The target is a bacterial DNA mismatch repair protein MutS-like N-terminal domain-containing protein.

Target sequence: MTIAEKIEYATDKKIVTFFKEGLFYKCYNEDAMVFVQKIKEYKVSSKFIKSIGAEVLSLGFPVSEVEKGNLSMANVSEKIGAKAFEENEGNIVFSLTDINIKKDYATWKKSKQEEIIETVKEPTILYQHQPTMVDIVSMIKNFDLANSTPMQGLSFIQQLKLEAQKIEEYNGNI

Starting nanobody, numbered sequentially along the chain: DVQLVESGGGLVQPGGSLRLSCAASESIFRYSDAAWYRQGPGEQRELVAVINNNGQAAYADSVKGRFTISRDNAKNMVYLLMSNLRPEDTAVYYCNRWDDGPWGQGTQVTVSS

Structure prediction before any mutation:
């Protein structure tokens, strides 16, 4: 499913969907609000999606949380007032008894967007290009000199020089 | 625009370890999931590890038990500790906010037998 199709599923419907996306389940927009308010207070992620032309709110959690029973389908159904749930192409779909659980979304979304905007307005983090001396030490310790050819050794030294120069350039710009 | 810079790659022998680092130009990781991907020669980019805002992580089966993803939101950094490296781990490694682009240049990891 495209991201636009997933958002449509999450909008103004008597369902809550956990979309299986790789190693995680994800829920979007209204369903993310329901998750936070009824199941567990997770931090909500936000990303502007160009194909939709809007900010999309979401949260994700490992598939293993369901498999381990930490987020059992019976417990989730009880907390959100679902009358049934089913697996559909790896996704989990809960059928709600009442759509009123989603009624506060507009207010909740505004609050979350304001919270995210405040975070983005924090002083610009100085871009932390991160080669550090610890990284260089680790590279040296992991290099197997005894089983390397002279050319591999030279290439490694060249890589060390590049990393050291990045550290010097970054510190010189601070 | 958000810039992502991966680092920490290099040439390492089988069984070796590396720690990859990802820096972002903005505080994006504080309110988003983070992931590491890799792309081997002639292969498609594949998901390696993912970590959510609450610190819960998941891994591809091929790296489970050997790699550890972590994050430092105060420094706006995401890490991948790779242990017991194998030749099959040779790839360009990329970090991202879980979803598609923008992508950084990546960092090359080469595990030579």
């Amino acid at each position: 499913m495209t991201i636009a199709e997933k958002i449509e599923y999450a909008t103004d419907k008597k369902i809550v969907t956990f979309f299986k996306e790789g190693l995680f389940y994800k829920c979007y927009n209204e369903d993310a609000m329901v998750f936070v308010q009824k199941i567990k207070e997770y931090k909500v992620s936000s990303k502007f999606i160009k194909s939709i032309g809007a900010e999309v709110l979401s949260l994700g959690f490992p598939v293993s949380e369901v498999e381990k029973g930490n987020l059992s389908m019976a417990n989730v159904s009880e907390k959100i007032g679902a009358k049934a749930f089913e697996e559909n192409e790896g996704n989990i779909v809960f059928s709600l008894t009442d759509i009123n659980i989603k009624k506060d979304y507009a207010t909740w979304k505004k609050s979350k967007q304001e919270e995210i905007i405040e975070t983005v307005k924090e002083p610009t983090i100085l871009y932390q290009h991160q080669p550090t001396m610890v990284d260089i030490v680790s590279m040296i310790k992991n290099f197997d000199l005894a089983n390397s050819t002279p050319m591999q050794g030279l290439s490694f030294i060249q890589q060390l020089k590049l990393e050291a120069q990045k550290i010097e350039e970054y510190n010189g710009n601070i | 625009d958000v810039q992502l810079v991966e680092s920490g790659g290099g040439l390492v022998q089988p069984g070796g370890s590396l720690r990859l680092s990802c820096a972002a130009s903005e505080s994006i990781f504080r309110y988003s999931d983070a992931a590491w991907y890799r792309q081997g020669p002639g292969e498609q980019r594949e998901l390696v590890a993912v970590i959510n805002n609450n610190g819960q992580a998941a891994y591809a089966d091929s790296v489970k038990g050997r790699f550890t993803i972590s994050r430092d939101n105060a420094k706006n950094m995401v890490y991948l500790l790779m242990s017991n490296l194998r030749p099959e781990d040779t790839a360009v490694y990329y970090c991202n906010r879980w979803d598609d682009g923008p992508w950084g240049q990546g960092t090359q990891v080469t595990v030579s037998s």

Every structure here is computed, and each change in binding is a model's judgement of a predicted interface, with nothing measured.

Q: The binder's Tyr31, in CDR1, makes backbone hydrogen bonds with target Ser45 and Ser46 and lies against Ile116, Thr119 and Val120. In the binder's CDR2, Asn53 meets target Lys43 and hydrogen-bonds to Ser45, while Ala58 rests on target Leu23 and Phe24. What does Y31R+N53G+A58S do?

A: The mutant is predicted to be damaging, and the starting design remains the incumbent. The model cannot place it reliably, so its contacts are unknown. Trading an aromatic ring for a charged chain beside hydrophobic residues may be costly, but any of the three edits could be responsible.

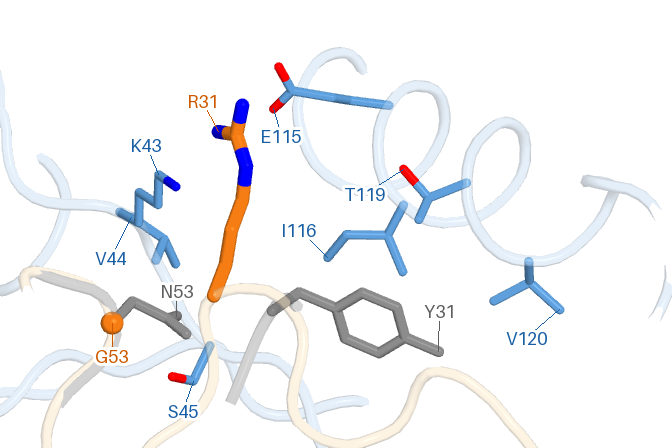
Y31R and N53G overlaid near target Lys43, Ser45 and Ile116, with old side chains in gray, new ones in orange and target residues in blue. Each close-up shows one of several predicted models, with close polar atoms joined by dashes; some don't hold up in repeat predictions, and the text doesn't count them.

Q: What if A58G alone removes the binder methyl group that sits against target Leu23 and Phe24?

A: This edit is predicted to be advantageous, and the mutant becomes the incumbent. Gly58 only grazes target Leu23, Pro62 and Ser64, and the binder shifts. Its Asp33 now meets target Phe24 and its Gln56 hydrogen-bonds to target Glu65, while its Tyr31 loses the bond to target Ser46 and its Arg97 leaves target Lys47. A smaller, more flexible residue probably lets CDR2 settle more comfortably.

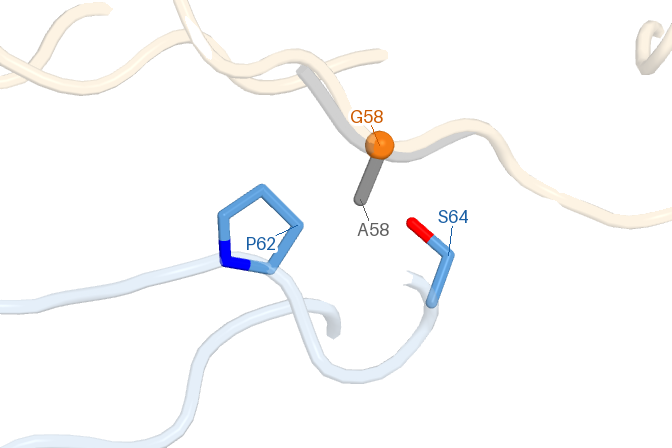
A58G beside target Pro62 and Ser64, with the two binders superimposed.

Q: Binder Arg30, in CDR1, lies against target Thr119 and forms a salt bridge with Glu122. Binder Ile51, in CDR2, just brushes target Phe24. How does R30N+I51P fare?

A: It is predicted to be severely damaging, and no dependable pose emerges. Asparagine cannot keep the salt bridge. Proline lacks a backbone NH and could distort the strand leading into CDR2, although the two effects cannot be separated.

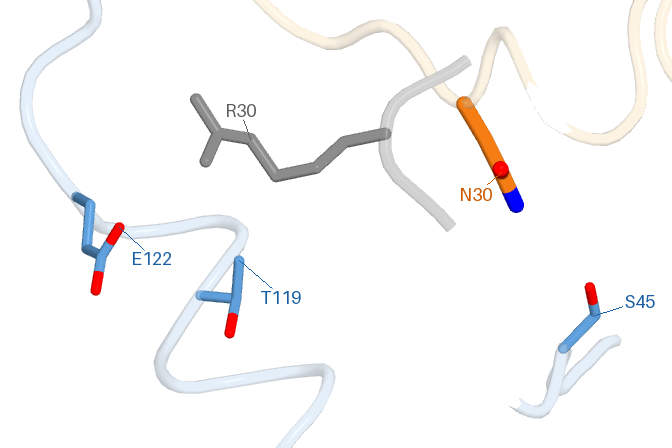
R30N overlaid near target Thr119 and Glu122.

Q: R30Q+Y31S+D100N also replaces the binder arginine paired with target Glu122. It changes binder Tyr31, which contacts target Ser45 and Thr119, and CDR3's Asp100, at the edge of target Lys47. What follows?

A: Heavy damage is predicted, with the binder's placement left uncertain. The edits remove two charges and an aromatic ring. The lost salt bridge or the lost bulk in CDR1 may matter, but neither is isolated here.

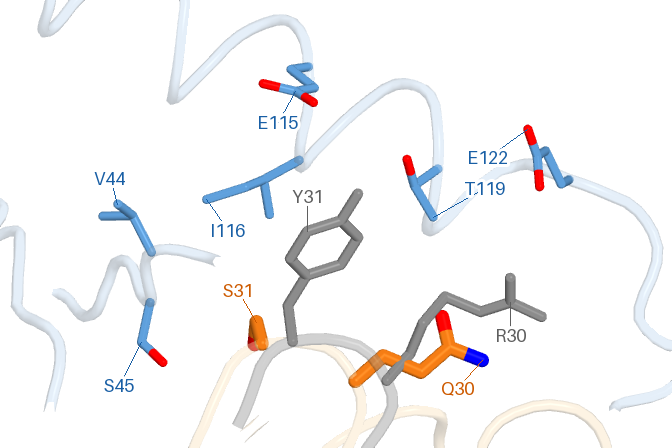
Y31S and R30Q overlaid near target Ser45, Ile116, Thr119 and Glu122.

Q: In the binder's CDR2, Ile51 makes only glancing contact with target Phe24, and Tyr59 with target Leu23. What is the effect of I51L+Y59M?

A: The pair is predicted to be very damaging. Both new residues keep those faint contacts, but the pose moves. Binder Asp33 and Trp98 lose target Phe24, and binder Val50 loses target Leu23. The edited positions may support the shape of the binding surface, which would explain how residues with so little direct contact can matter.

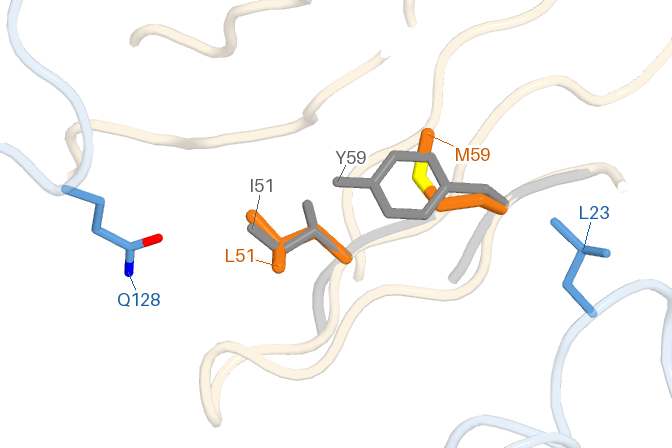
I51L and Y59M with target Leu23 and Gln128, the two binders superimposed.

Q: Next to the binder's lightly engaged Ile51, its Asn52 sits against target Phe24 and hydrogen-bonds to the backbone of Gly60. Its Trp98, in CDR3, covers target Glu21, Phe24 and Lys26. What comes of I51W+N52I+W98K?

A: The model predicts a strongly damaging result and finds no convincing complex. Isoleucine's side chain cannot make the hydrogen bond, lysine offers target Phe24 no aromatic partner, and tryptophan may crowd binder position 51. Any of these could contribute.

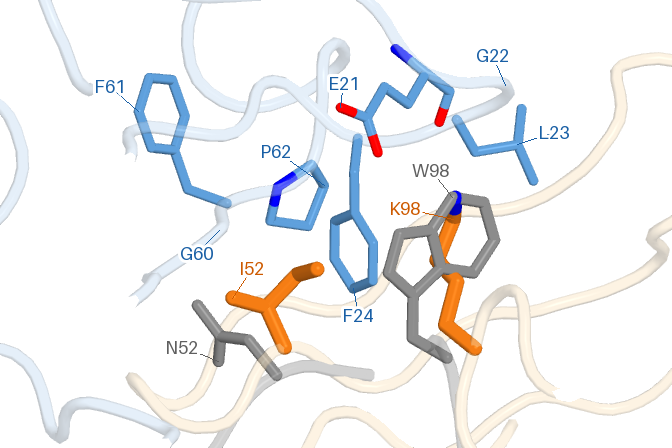
W98K and N52I overlaid near target Glu21, Phe24 and Gly60.

Q: In the incumbent, binder Asn53 leans on target Lys43. How does N53Y compare?

A: This single edit is predicted to be damaging. Tyr53 still lies against the target lysine, so the contacts do not explain the loss. A bulky ring may simply suit this turn of CDR2 poorly.

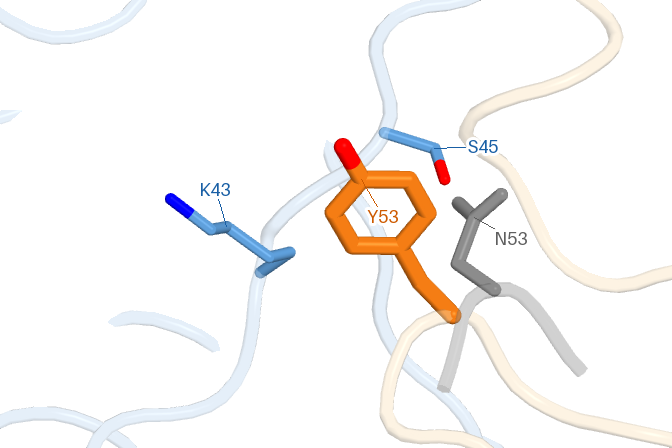
N53Y beside target Lys43 and Ser45.

Q: Binder Val50 contacts target Leu23 and Phe24, and binder Tyr59 skims that same leucine. In CDR3, Asp99 makes a backbone hydrogen bond to target Lys47 and sits near the like charge of target Glu21. What happens with V50L+Y59Q+D99E?

A: The combination is predicted to be highly damaging, and its pose is unresolved. Leucine may overfill the space that valine occupies, while glutamate keeps the negative charge near target Glu21. Losing the binder's Tyr59 ring could also play a part.

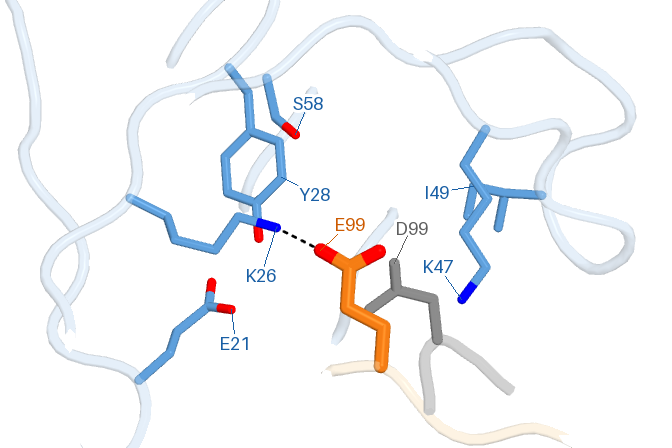
D99E near target Glu21, Lys26 and Lys47.

Q: Consider N53G+Q56E+W98F. Binder Asn53 touches target Lys43. Binder Gln56, in CDR2, lies against target Tyr42, Pro62 and Glu65, hydrogen-bonding to the tyrosine and the glutamate. Binder Trp98 spans target Glu21, Phe24 and Lys26. Where does this mutant stand?

A: It is predicted to be advantageous, and all three edits pass into the new incumbent. Binder Glu56 keeps the packing and the bond to target Tyr42, and adds a salt bridge to target Lys40, though it now sits near the like charge of target Glu65. Binder Phe98 covers the same residues as the tryptophan, and binder Gly53 hardly reaches target Lys43. The salt bridge or a more flexible turn might help, but no edit can take sole credit.

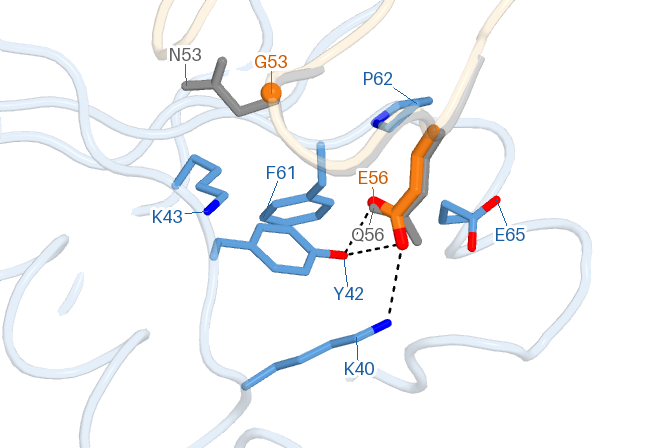
Q56E and N53G near target Lys40, Tyr42, Lys43 and Glu65, with the two binders superimposed.

Q: Binder Ala57, in CDR2, lies at the fringe of target Pro62 and Ser64. What does A57P bring?

A: The edit is predicted to be tolerated, with essentially no change, so the incumbent keeps its alanine. Pro57 makes the same light contacts, and a shift in pose brings binder Ile28 against target Val120. The backbone here can apparently accommodate proline.

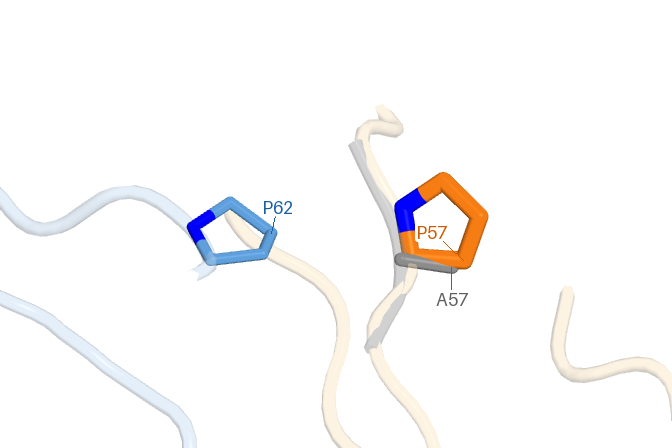
A57P beside target Pro62, with the two binders superimposed.

Q: Binder Gly58 lightly touches target Leu23, Pro62 and Ser64. How does the interface respond to G58N?

A: The prediction is sharply damaging, with no trustworthy placement. Since glycine also outperforms alanine here, the likely explanation is that this spot has little room for a side chain or needs glycine's backbone freedom.

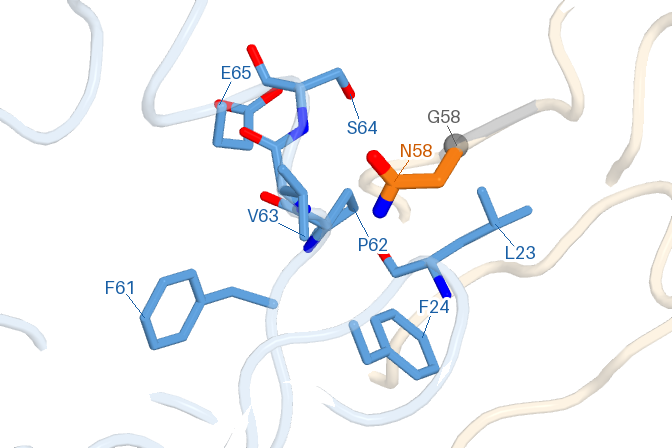
G58N overlaid among target Leu23, Phe24, Pro62 and Ser64.

Q: Binder Arg30 now only brushes target Thr119. Binder Asp33, in CDR1, meets target Phe24 and forms a salt bridge with Lys26, and binder Phe98 contacts both of those and Glu21. What about R30H+D33T+F98H?

A: This mutant is predicted to be badly damaging, and the model settles on no pose. Threonine cannot supply the charge that pairs with target Lys26, and histidine is a more polar neighbour for target Phe24. Two edits thus disturb one patch, though their shares of the loss are unknown.

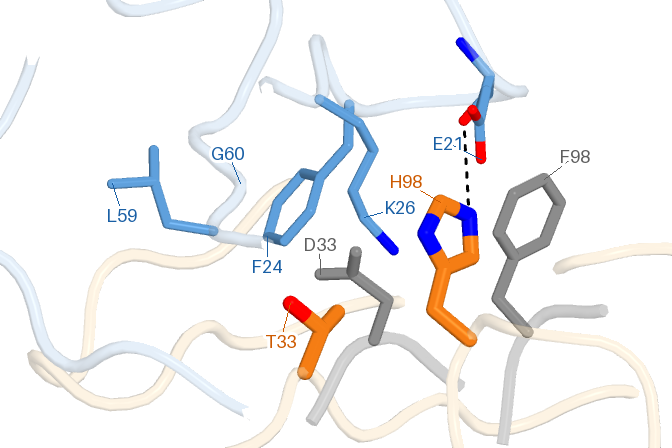
F98H and D33T near target Glu21, Phe24 and Lys26.

Q: Binder Ala34, in CDR1, has no consistent target contact. Binder Glu56 pairs with target Lys40, hydrogen-bonds to Tyr42 and lies against Tyr42, Pro62 and the like-charged Glu65. What results from A34L+E56I?

A: The pair is predicted to be advantageous, and both edits join the incumbent. Binder Ile56 gives up the polar bonds but stays against target Tyr42, Pro62 and Glu65, while binder Leu34 just reaches target Phe24. In the framework, Ser17 gains contact with target Met139, and Ser83 with target Asn142. Hydrophobic packing without charge repulsion may outweigh the lost salt bridge, although the leucine could also be responsible.

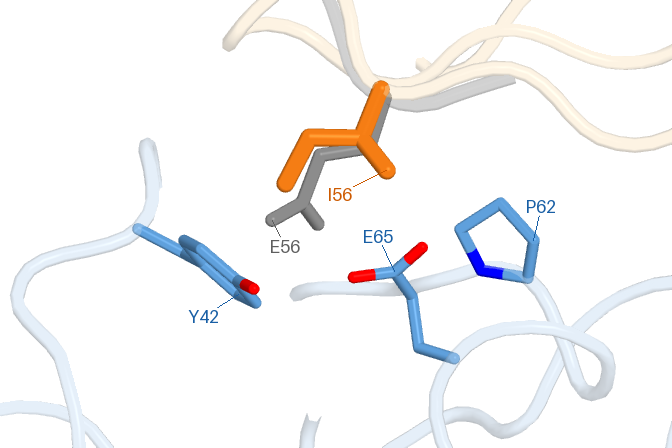
E56I beside target Tyr42, Pro62 and Glu65, with the two binders superimposed.

Q: D33A+I56L+F98Y changes the binder aspartate that meets target Phe24 and Lys26, the isoleucine against target Tyr42, Pro62 and Glu65, and the phenylalanine against target Glu21 and Phe24. How does it do?

A: Severe damage is predicted, and the binding arrangement is uncertain. Alanine removes the salt bridge to target Lys26, which is a plausible cause. The different branching of leucine or the added hydroxyl of tyrosine could matter too.

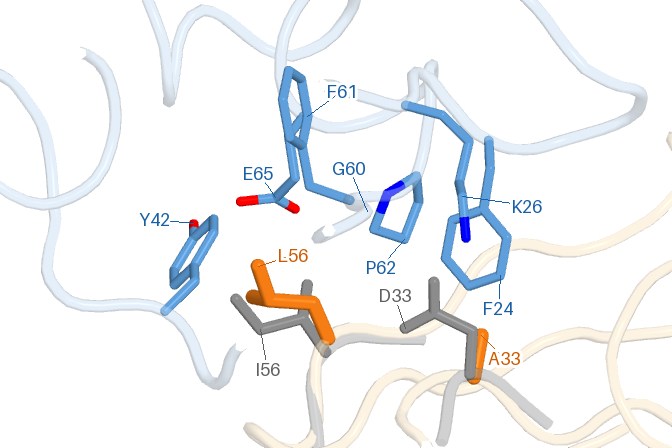
I56L and D33A overlaid near target Phe24, Lys26, Tyr42 and Pro62.

Q: Binder Phe98 rests against target Glu21 and Phe24. What happens when F98W restores the original residue?

A: The reversal is predicted to be tolerated, about level with the incumbent, and phenylalanine stays. Trp98 hydrogen-bonds to target Glu21 and adds contact with Gly22 and Lys26. Meanwhile, binder Ser21 loses its bond to target His129, and binder Lys75 and Met77 leave target Tyr127. These changes may offset each other, and either ring appears to serve.

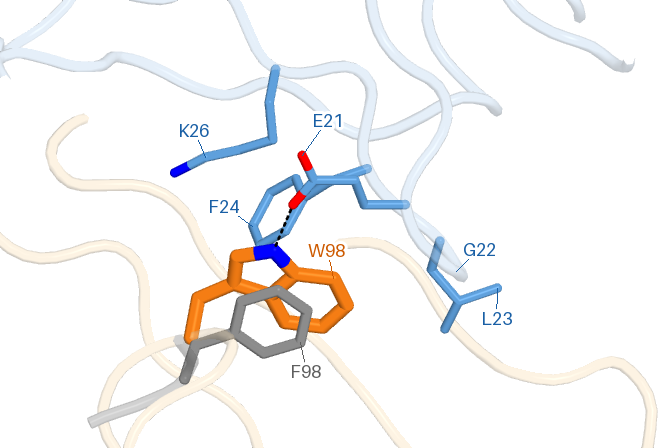
F98W among target Glu21, Gly22, Phe24 and Lys26.

Q: Binder Asp33 contacts target Phe24 and pairs with Lys26. Binder Asn54, in CDR2, lies against target Tyr42 and hydrogen-bonds to the backbone of Lys43. What does D33N+N54F do?

A: It is predicted to be deeply damaging, with no reliable pose. Asparagine keeps aspartate's shape but lacks its charge, and phenylalanine's side chain cannot hydrogen-bond to the target backbone. Either loss could account for the result.

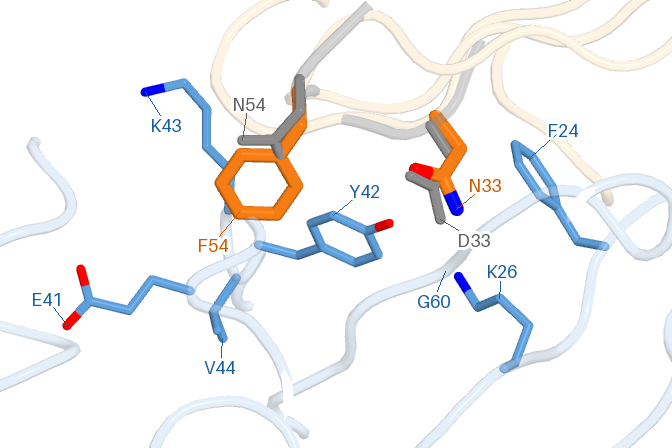
N54F and D33N overlaid near target Phe24, Lys26, Tyr42 and Lys43.

The best design overall carries A34L+N53G+Q56I+A58G+W98F and is predicted to bind far better than the starting nanobody, with a confidently modelled interface.

Final sequence: DVQLVESGGGLVQPGGSLRLSCAASESIFRYSDLAWYRQGPGEQRELVAVINGNGIAGYADSVKGRFTISRDNAKNMVYLLMSNLRPEDTAVYYCNRFDDGPWGQGTQVTVSS

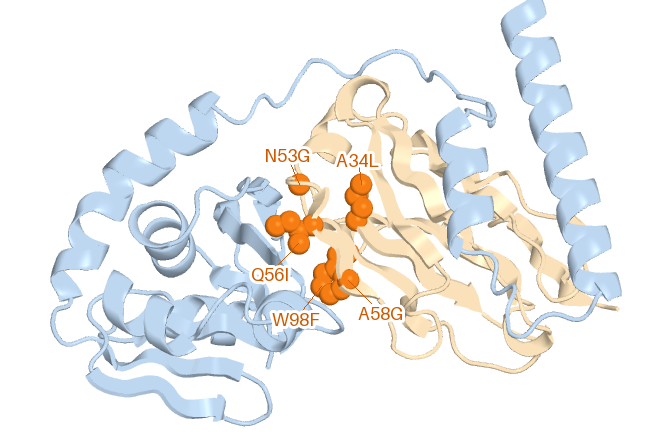
The whole final complex, with the target in pale blue, the binder in pale orange and side chains that differ from the start as orange spheres.

The predictions favor a binder that surrounds target Leu23 and Phe24 with hydrophobic groups, here Val50, framework Leu47 and either phenylalanine or tryptophan at position 98. Alongside these, binder Asp33 supplies a negative charge for target Lys26, and binder Asn52 and Asn54 hydrogen-bond to the backbone of target Gly60 and Lys43. Every mutant replacing one of these three polar residues is predicted to be much worse, though each also carries other edits.

In CDR2, the clearest predicted preference is glycine at position 58. The best design also has glycine at 53, isoleucine at 56 against target Tyr42 and Pro62, and leucine at 34 in CDR1, each gained only in combination. Binder Ile28 and Tyr31 cover target Ile116. The framework adds contacts that no edit probes directly, including Arg19 with target Asp135, and Lys75 and Met77 with target Tyr127.

The predictions argue against asparagine at binder position 58 and tyrosine at 53. Less directly, they discourage neutralizing Asp33, putting lysine or histidine at 98, or replacing Arg30, Tyr31, Ile51 or Tyr59, even where these make little contact with the target.